The target is a transposase IS200-like domain-containing protein from a Lentimicrobiaceae bacterium, and the binder is a nanobody (VHH).

Target sequence, possibly a single domain: MGNNLFNNKYRIPSARAHWHDYNHGYFYITICTDKREHFFGEISDCKMSMTKLGLYTESYIEYLNSKHDDFKILSHVIMPNHIHLIIAVNNLKNKPPHKKTPDNNVDVNEKMREIAKQCGRLSSIISIFKSSVTKYAIKNDIQFAWQTRFYDRIIRDYNEFINIDNYIKNNIMNWKDDEYYPTSSHIEGDSALTAN

Starting nanobody: QVQLQESGGGLVQAGDSLRLSCAASGRTVSRYSMGWFRQAPGKEREFVAGIIRNGDSTHYADFVKGRFTISRDNVKNTVYLQMNSLKPEDTAVYYCAATKLRKFPDDEELYEYWGQGTQVTVSS

A model of the two together, with the target as the first chain:
Amino acid sequence: MGNNLFNNKYRIPSARAHWHDYNHGYFYITICTDKREHFFGEISDCKMSMTKLGLYTESYIEYLNSKHDDFKILSHVIMPNHIHLIIAVNNLKNKPPHKKTPDNNVDVNEKMREIAKQCGRLSSIISIFKSSVTKYAIKNDIQFAWQTRFYDRIIRDYNEFINIDNYIKNNIMNWKDDEYYPTSSHIEGDSALTAN
Amino acid sequence: QVQLQESGGGLVQAGDSLRLSCAASGRTVSRYSMGWFRQAPGKEREFVAGIIRNGDSTHYADFVKGRFTISRDNVKNTVYLQMNSLKPEDTAVYYCAATKLRKFPDDEELYEYWGQGTQVTVSS
Repeated sequence: MGNNLFNNKYRIPSARAHWHDYNHGYFYITICTDKREHFFGEISDCKMSMTKLGLYTESYIEYLNSKHDDFKILSHVIMPNHIHLIIAVNNLKNKPPHKKTPDNNVDVNEKMREIAKQCGRLSSIISIFKSSVTKYAIKNDIQFAWQTRFYDRIIRDYNEFINIDNYIKNNIMNWKDDEYYPTSSHIEGDSALTAN
Repeated sequence: QVQLQESGGGLVQAGDSLRLSCAASGRTVSRYSMGWFRQAPGKEREFVAGIIRNGDSTHYADFVKGRFTISRDNVKNTVYLQMNSLKPEDTAVYYCAATKLRKFPDDEELYEYWGQGTQVTVSS
């Protein structure tokens, strides 16, 4: 939709994102619950009241960060029916970094292999995370199910990172405007009768 | 590298009290959240009590219900579990565990370091 605007997409600033790191890929992740069920808690007065499952999920995010050195969860929010994450995935090869020859085909091929490894690792991280949450729910007799798939997007520059991080940090406050908020038509009908 | 050693287990009668100790090596108890777990024969290991690092916030399993108290002594680098009003159902191997997490650590998957365990047997 907006991706085919003008030739301006070829004017990527030569000053690439200030935080650009050849050793990391940065990903925005959204993981939803089955049927938008509010398994993680409820929001009222711009404050999240987490369920036991929500609290475990938040603790497990911290655990993943403490146990692994090949990725970092840089930002997250746990909403009643979904979770947003920013994950940096490191290419954890202990081979020393080296400057390749100026062959452009070699550079492109190495970049594509690096991205594929990061995406594969990302899928593994998300699988471990989802599995742990489900295991906890079963162990504690808590009804829970994930939506089958998750949404992921590569974060390409610092401005995009800041915009997404700000969205995540404000998600609880902006819950009533959120894509995953229950439809307001059921609630709005009562308000329309009184609001004039 | 954190090493944990439990002590203070033994055979007691129902209604008795017992105090378990967990001595930590290396890092101080104040730098880790500490937990007590137990495993009865043929059962899975279950959470008993926890104390969050950098504070006095404590958490207890529902079955504890005021009978047990977790505490720590940062000078002695030791965590305690005071167990009062013991019941035969409390018979288990008790494990001390540690994690770097600062949040609600009520599941064994969240703990990185474990002691060898100490047997507590409560006879009727």

Residues are numbered sequentially along each chain, not by an antibody scheme. All structures and binding outcomes here are computed predictions, and none has been measured.

The nanobody meets a helical surface of the target through its CDR3 loop. Binder L110 rests against target Y56, S59, Y60 and Y63, a tyrosine-rich patch flanked by charges. On the acidic side, target E58 and E62 form salt bridges with binder K103 and R102, respectively. On the basic side, target K139 pairs with binder D107.

Each step applies one or more swaps to the reference, the best design so far, and is judged against it.

## Step 1: L110A

L110A makes a much poorer predicted binder and is discarded. The original leucine packs against target Y56, S59, Y60 and Y63, whereas the variant cannot be placed on the target with confidence. Alanine is probably too short to cover these rings, giving up the nonpolar burial that leucine supplies.

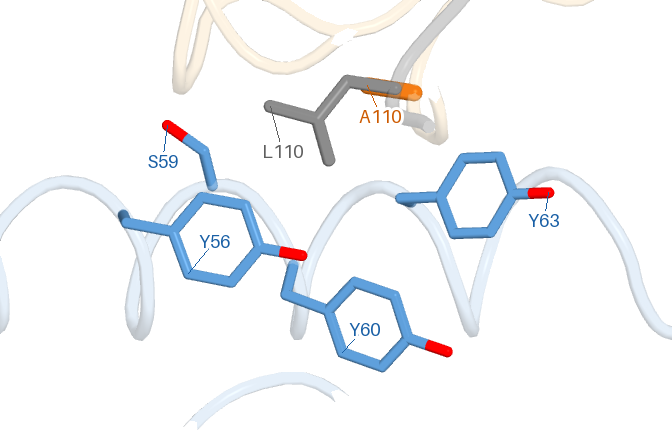
L110A is overlaid on the reference pose, with the old side chain in gray, the new one in orange, and target Y56, S59, Y60 and Y63 in blue. In every panel, a dashed line is a polar contact in that particular model; the text goes by what most predictions agree on, which may be fewer bonds.

## Step 2: L101F + D106E

The predicted effect of L101F + D106E is strongly negative. In the reference, binder L101 lies against target E62 and Y63, and binder D106 both touches and hydrogen-bonds to target Y136. No reliable pose emerges for the variant. Both swaps enlarge a contacting side chain, so either could upset a close fit, even though glutamate keeps the charge.

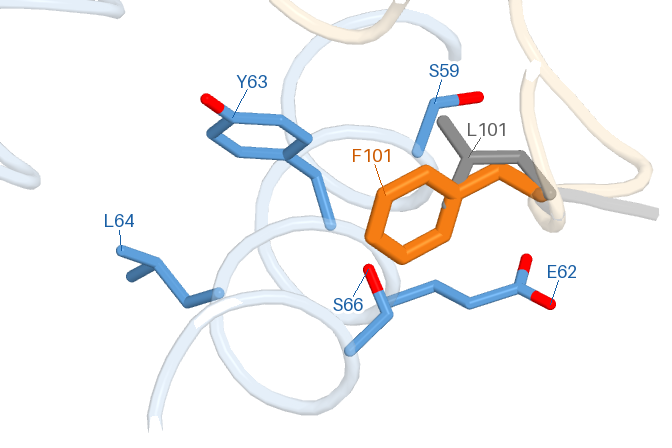
L101F is overlaid on the reference pose near target S59, E62, Y63 and S66.

## Step 3: L110R

L110R is predicted to destabilize the complex severely. Leucine's packing on the target's tyrosine patch gives way to an uncertain binding mode. Arginine has ample length, but its charged end is costly to bury. Together with the alanine result, this suggests that binder position 110 needs both bulk and nonpolar character.

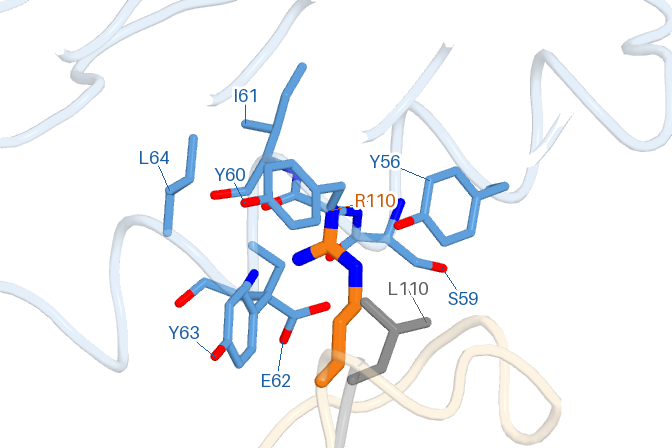
L110R is superimposed on the reference pose among target Y56, S59, Y60 and Y63.

## Step 4: L101F + D106E + L110P

With L101F + D106E + L110P, the nanobody is a far poorer predicted binder, and its placement is unresolved. Proline replaces the leucine covering the target's tyrosines, and it also restricts the backbone and removes an amide hydrogen. The other two swaps already do badly without it, so its own cost is unknown.

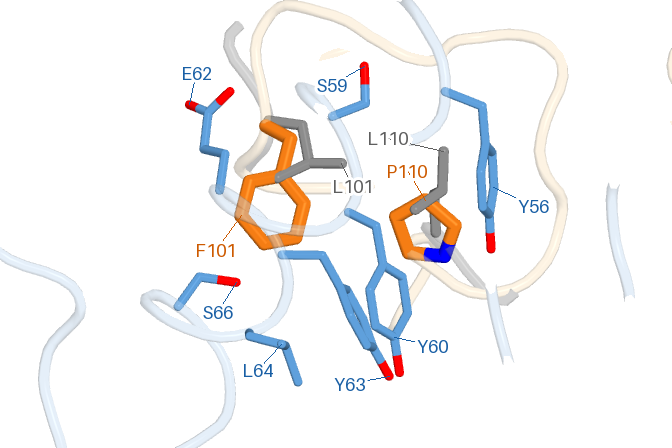
L101F and L110P are laid onto the reference pose beside target Y56, Y60, E62 and Y63.

## Step 5: R102W

R102W has a large negative predicted effect. Binder R102 holds target E62 through a salt bridge and a backbone hydrogen bond, while the tryptophan variant finds no dependable pose. A bulky, neutral ring probably suits this acidic edge less well than a flexible, positively charged side chain.

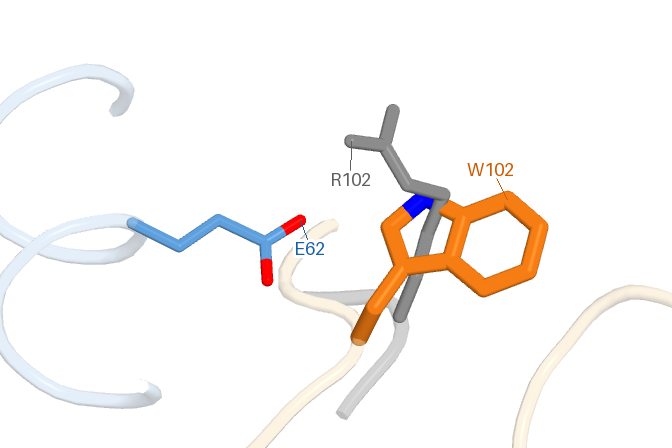
R102W is overlaid on the reference pose next to target E62.

## Step 6: R102N + F104L + D106K

R102N + F104L + D106K is predicted to destabilize the complex greatly, leaving no trustworthy contacts to inspect. Asparagine lacks the charge that pairs with target E62, and leucine replaces the ring resting on target L55. Lysine reverses the charge of the residue that hydrogen-bonds to target Y136. Any of these could contribute to the loss.

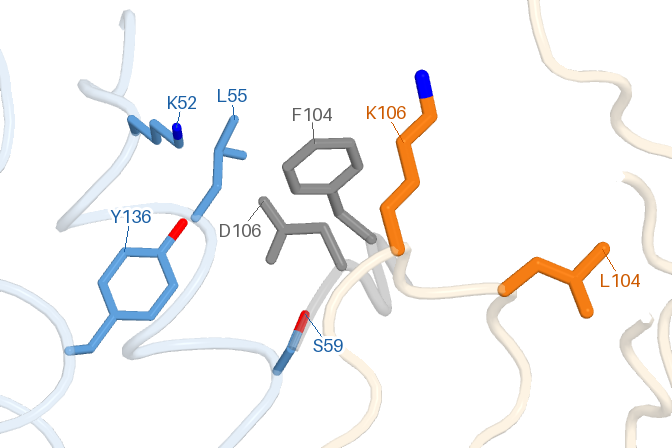
D106K and F104L are shown with target K52, L55, S59 and Y136.

## Step 7: L101F + F104Y

L101F + F104Y yields a much poorer predicted binder with no well-defined pose. In the reference, binder F104 leans on target L55 and makes a backbone hydrogen bond to target S59. Tyrosine adds a hydroxyl that may be hard to accommodate there. L101F, beside target E62 and Y63, recurs among the losing variants but has not been tested alone.

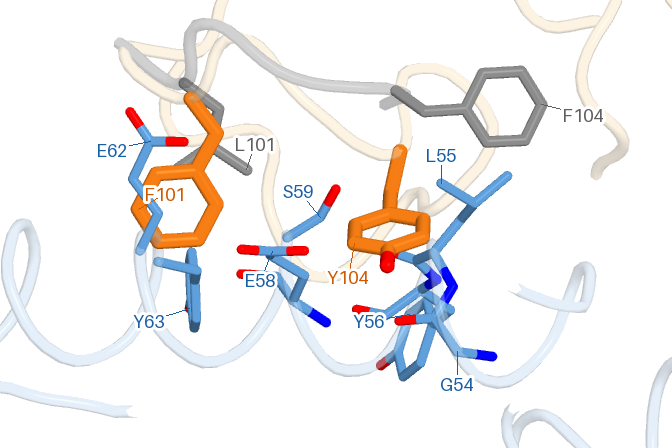
L101F and F104Y are superimposed on the reference pose near target L55, S59, E62 and Y63.

## Step 8: E109L + L110F

The predicted effect of E109L + L110F is roughly neutral, so the starting design remains the reference. Binder F110 covers target Y56, S59, Y60 and Y63, just as leucine does. At binder position 109, hydrogen bonds to target Y56 and Y60 are exchanged for packing against target Y60 and Y63. The patch thus appears to accept another large nonpolar residue, although opposing effects of the two swaps could be cancelling.

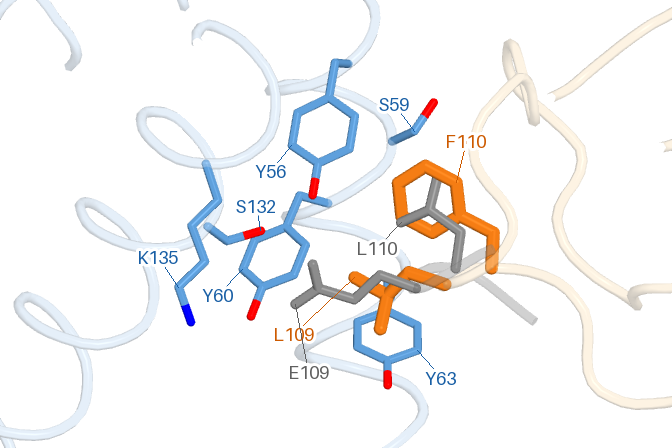
E109L and L110F are shown with target Y56, S59, Y60, Y63 and K135.

## Step 9: D106Y + D107T

D106Y + D107T is predicted to be strongly destabilizing. Both binder aspartates contact target Y136 in the reference, and D107 also lies against target Y56 and forms a salt bridge with target K139. The variant has no convincing placement. Removing negative charge from this basic side is a plausible cause, though the side chains also change shape.

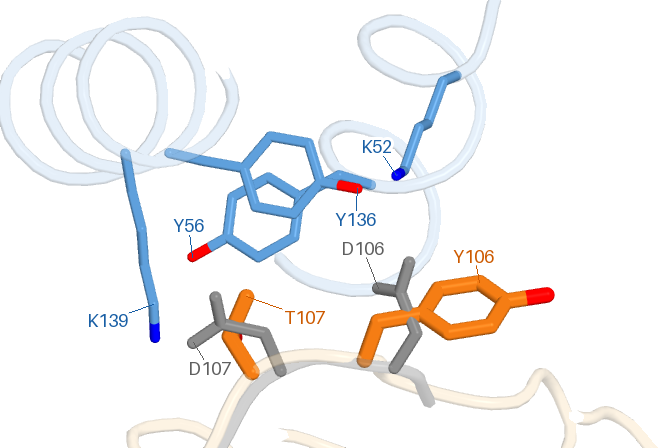
D106Y and D107T are laid onto the reference pose beside target K52, Y56, Y136 and K139.

## Step 10: R102G + F104Y + D106N

For R102G + F104Y + D106N, the predicted effect is sharply negative and the pose uncertain. Glycine removes the side chain that pairs with target E62 and may loosen the loop. The other swaps add a hydroxyl near target L55 and neutralize the acid beside target Y136. Their individual contributions cannot be separated.

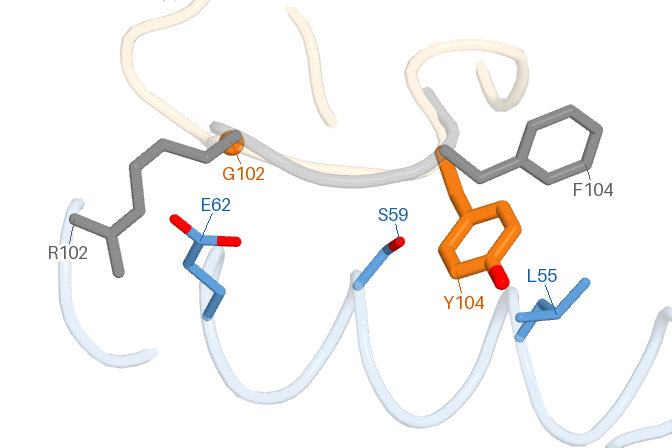
R102G and F104Y are overlaid on the reference pose with target L55, S59 and E62.

## Step 11: P105S

P105S gives a better predicted binder and becomes the reference. The proline has no consistent contact with the target, and the serine only grazes target S59. The gains appear elsewhere, as new salt bridges from binder D106 to target K52 and from binder E109 to target K135. Releasing proline's backbone constraint may let the loop settle with its acids closer to these lysines.

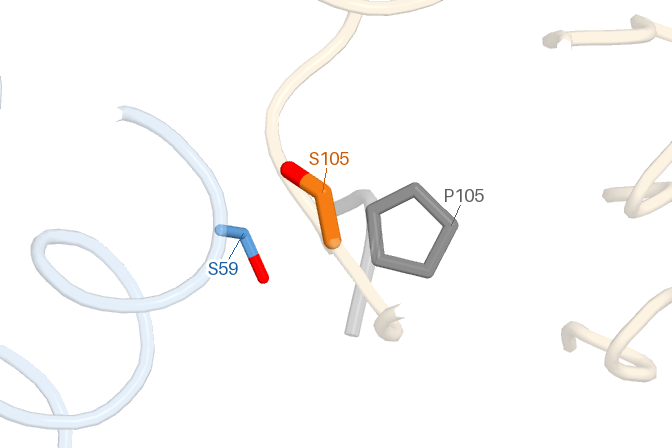
P105S is shown beside target S59.

## Step 12: R102Y

R102Y is predicted to destabilize the complex heavily, and the variant cannot be positioned reliably. In the current reference, binder R102 keeps only its backbone hydrogen bond to target E62. Tyrosine could in principle make that bond too, so the contacts do not explain the loss. As with tryptophan, ring bulk or weaker attraction to the acidic edge may matter.

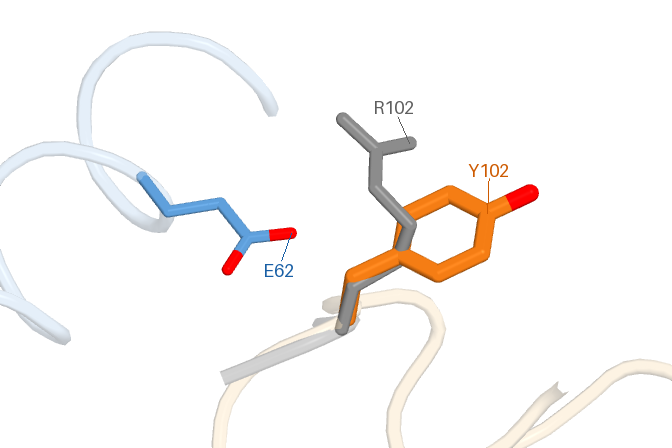
R102Y is superimposed on the reference pose next to target E62.

## Step 13: K100S

K100S leaves predicted binding essentially unchanged and is not carried forward. Lysine and serine alike make only glancing contact with target E62. A positive charge at binder position 100 seems to contribute little, despite the acid nearby.

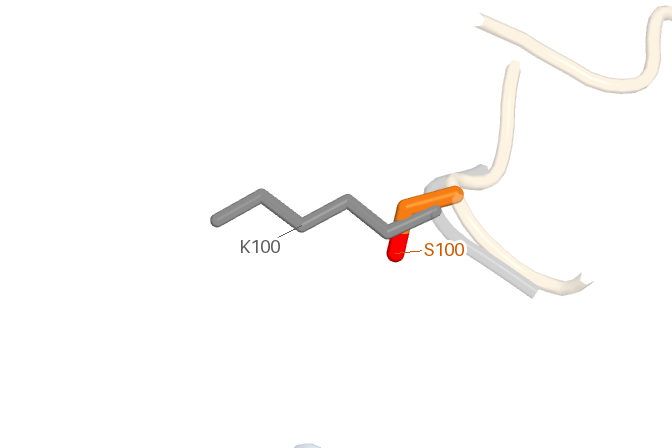
K100S is shown with no target residue close enough to be drawn.

## Step 14: Y32L + E109D + E112D

The predicted effect of Y32L + E109D + E112D is positive, and all three swaps join P105S in the reference. Binder D109 keeps the glutamate's salt bridge to target K135 and adds one to target K139. Binder D112 forms a salt bridge with target K67, which E112 merely brushes. Position 32, in CDR1, makes no sustained contact before or after.

Aspartate carries the same charge on a shorter, less flexible side chain, which may hold the carboxylates better against these lysines. No single swap can be credited, however.

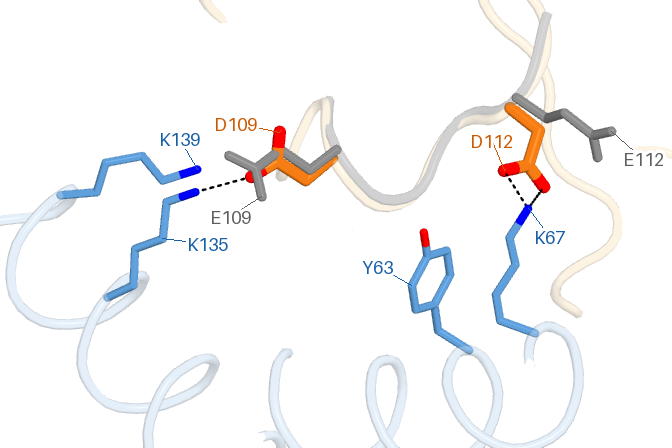
E109D and E112D are shown with target Y63, K67, K135 and K139.

## Step 15: L101Y + F104M + D106E

L101Y + F104M + D106E produces a far poorer predicted binder whose pose is unresolved. Tyrosine puts a ring where binder L101 fits against target E62 and Y63, and methionine replaces the residue with a backbone hydrogen bond to target S59. Glutamate lengthens the acid that now engages both target K52 and Y136. Crowding or a misplaced carboxylate would be consistent with step 2.

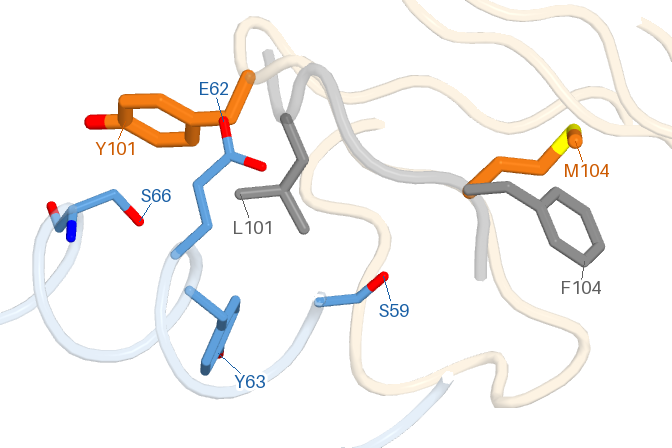
L101Y and F104M are laid onto the reference pose near target S59, E62, Y63 and S66.

## Step 16: K100F + L101D + D107S

K100F + L101D + D107S is predicted to destabilize the complex greatly, with no credible binding mode. Binder K100 has no lasting contact in this reference, so the other swaps are likelier causes. L101D puts an acid beside target E62, where repulsion is expected. D107S removes the charge that pairs with target K139 and shrinks the side chain resting on target Y56 and Y136.

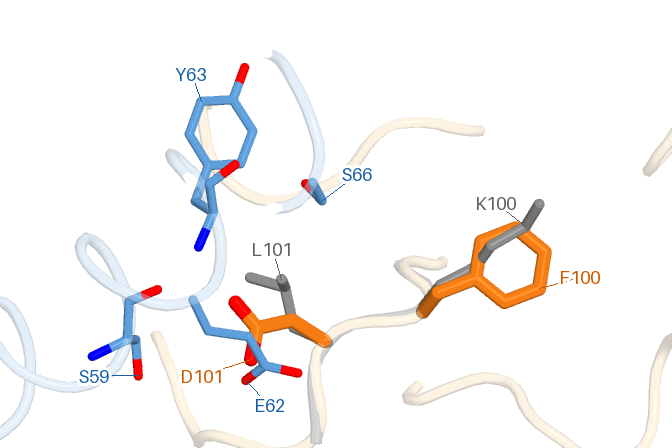
K100F and L101D are overlaid on the reference pose with target S59, E62, Y63 and S66.

## Step 17: I52V + L101I

I52V + L101I is predicted to stabilize the complex, and both swaps are kept. Binder I101 retains leucine's packing on target E62 and Y63 and extends it to target S59. Elsewhere, binder D112 gains a hydrogen bond to target Y63 and packs against target Y63 and K67. Isoleucine branches closer to the backbone, which may seat the loop more snugly without adding bulk. Binder position 52, in CDR2, has no stable contact in either form, but an indirect contribution cannot be excluded.

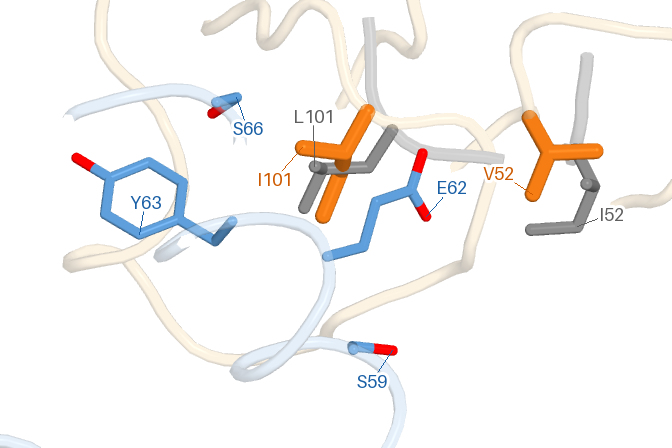
L101I and I52V are shown with target S59, E62, Y63 and S66.

## The final design

The best design overall is that of step 17, a far better predicted binder than the start, with a confidently modelled interface. It carries Y32L + I52V + L101I + P105S + E109D + E112D.

Final nanobody: QVQLQESGGGLVQAGDSLRLSCAASGRTVSRLSMGWFRQAPGKEREFVAGIVRNGDSTHYADFVKGRFTISRDNVKNTVYLQMNSLKPEDTAVYYCAATKIRKFSDDEDLYDYWGQGTQVTVSS

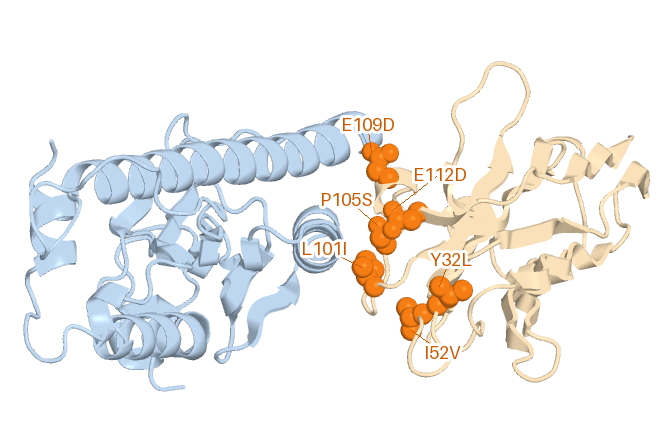
The final complex has the target in pale blue, the binder in pale orange, and the side chains that differ from the start as orange spheres.

## What this target wants from a binder

The predictions favor a CDR3 with nonpolar anchors and charges matched to the surrounding surface. Binder position 110 needs a large nonpolar side chain over target Y56, S59, Y60 and Y63. Leucine serves, phenylalanine is tolerated alongside E109L, and alanine and arginine fare badly. Position 101 suits isoleucine or leucine. Every variant with an aromatic or acidic residue there does poorly, though always in combination with other swaps.

Toward the target's lysines, the predictions favor aspartates: binder D106 for target K52, D107 for K139, D109 for K135 and K139, and D112 for K67. All combinations that replace D106 or D107 are much poorer predicted binders, while position 109 is more forgiving.

Along the acidic edge, binder R102, K103 and F104 supply backbone hydrogen bonds to target E62 and S59, and serine is preferred to proline at the adjoining position 105. The predictions favor keeping arginine at binder position 102 and avoiding aromatic replacements, even where its only visible contact is a backbone hydrogen bond.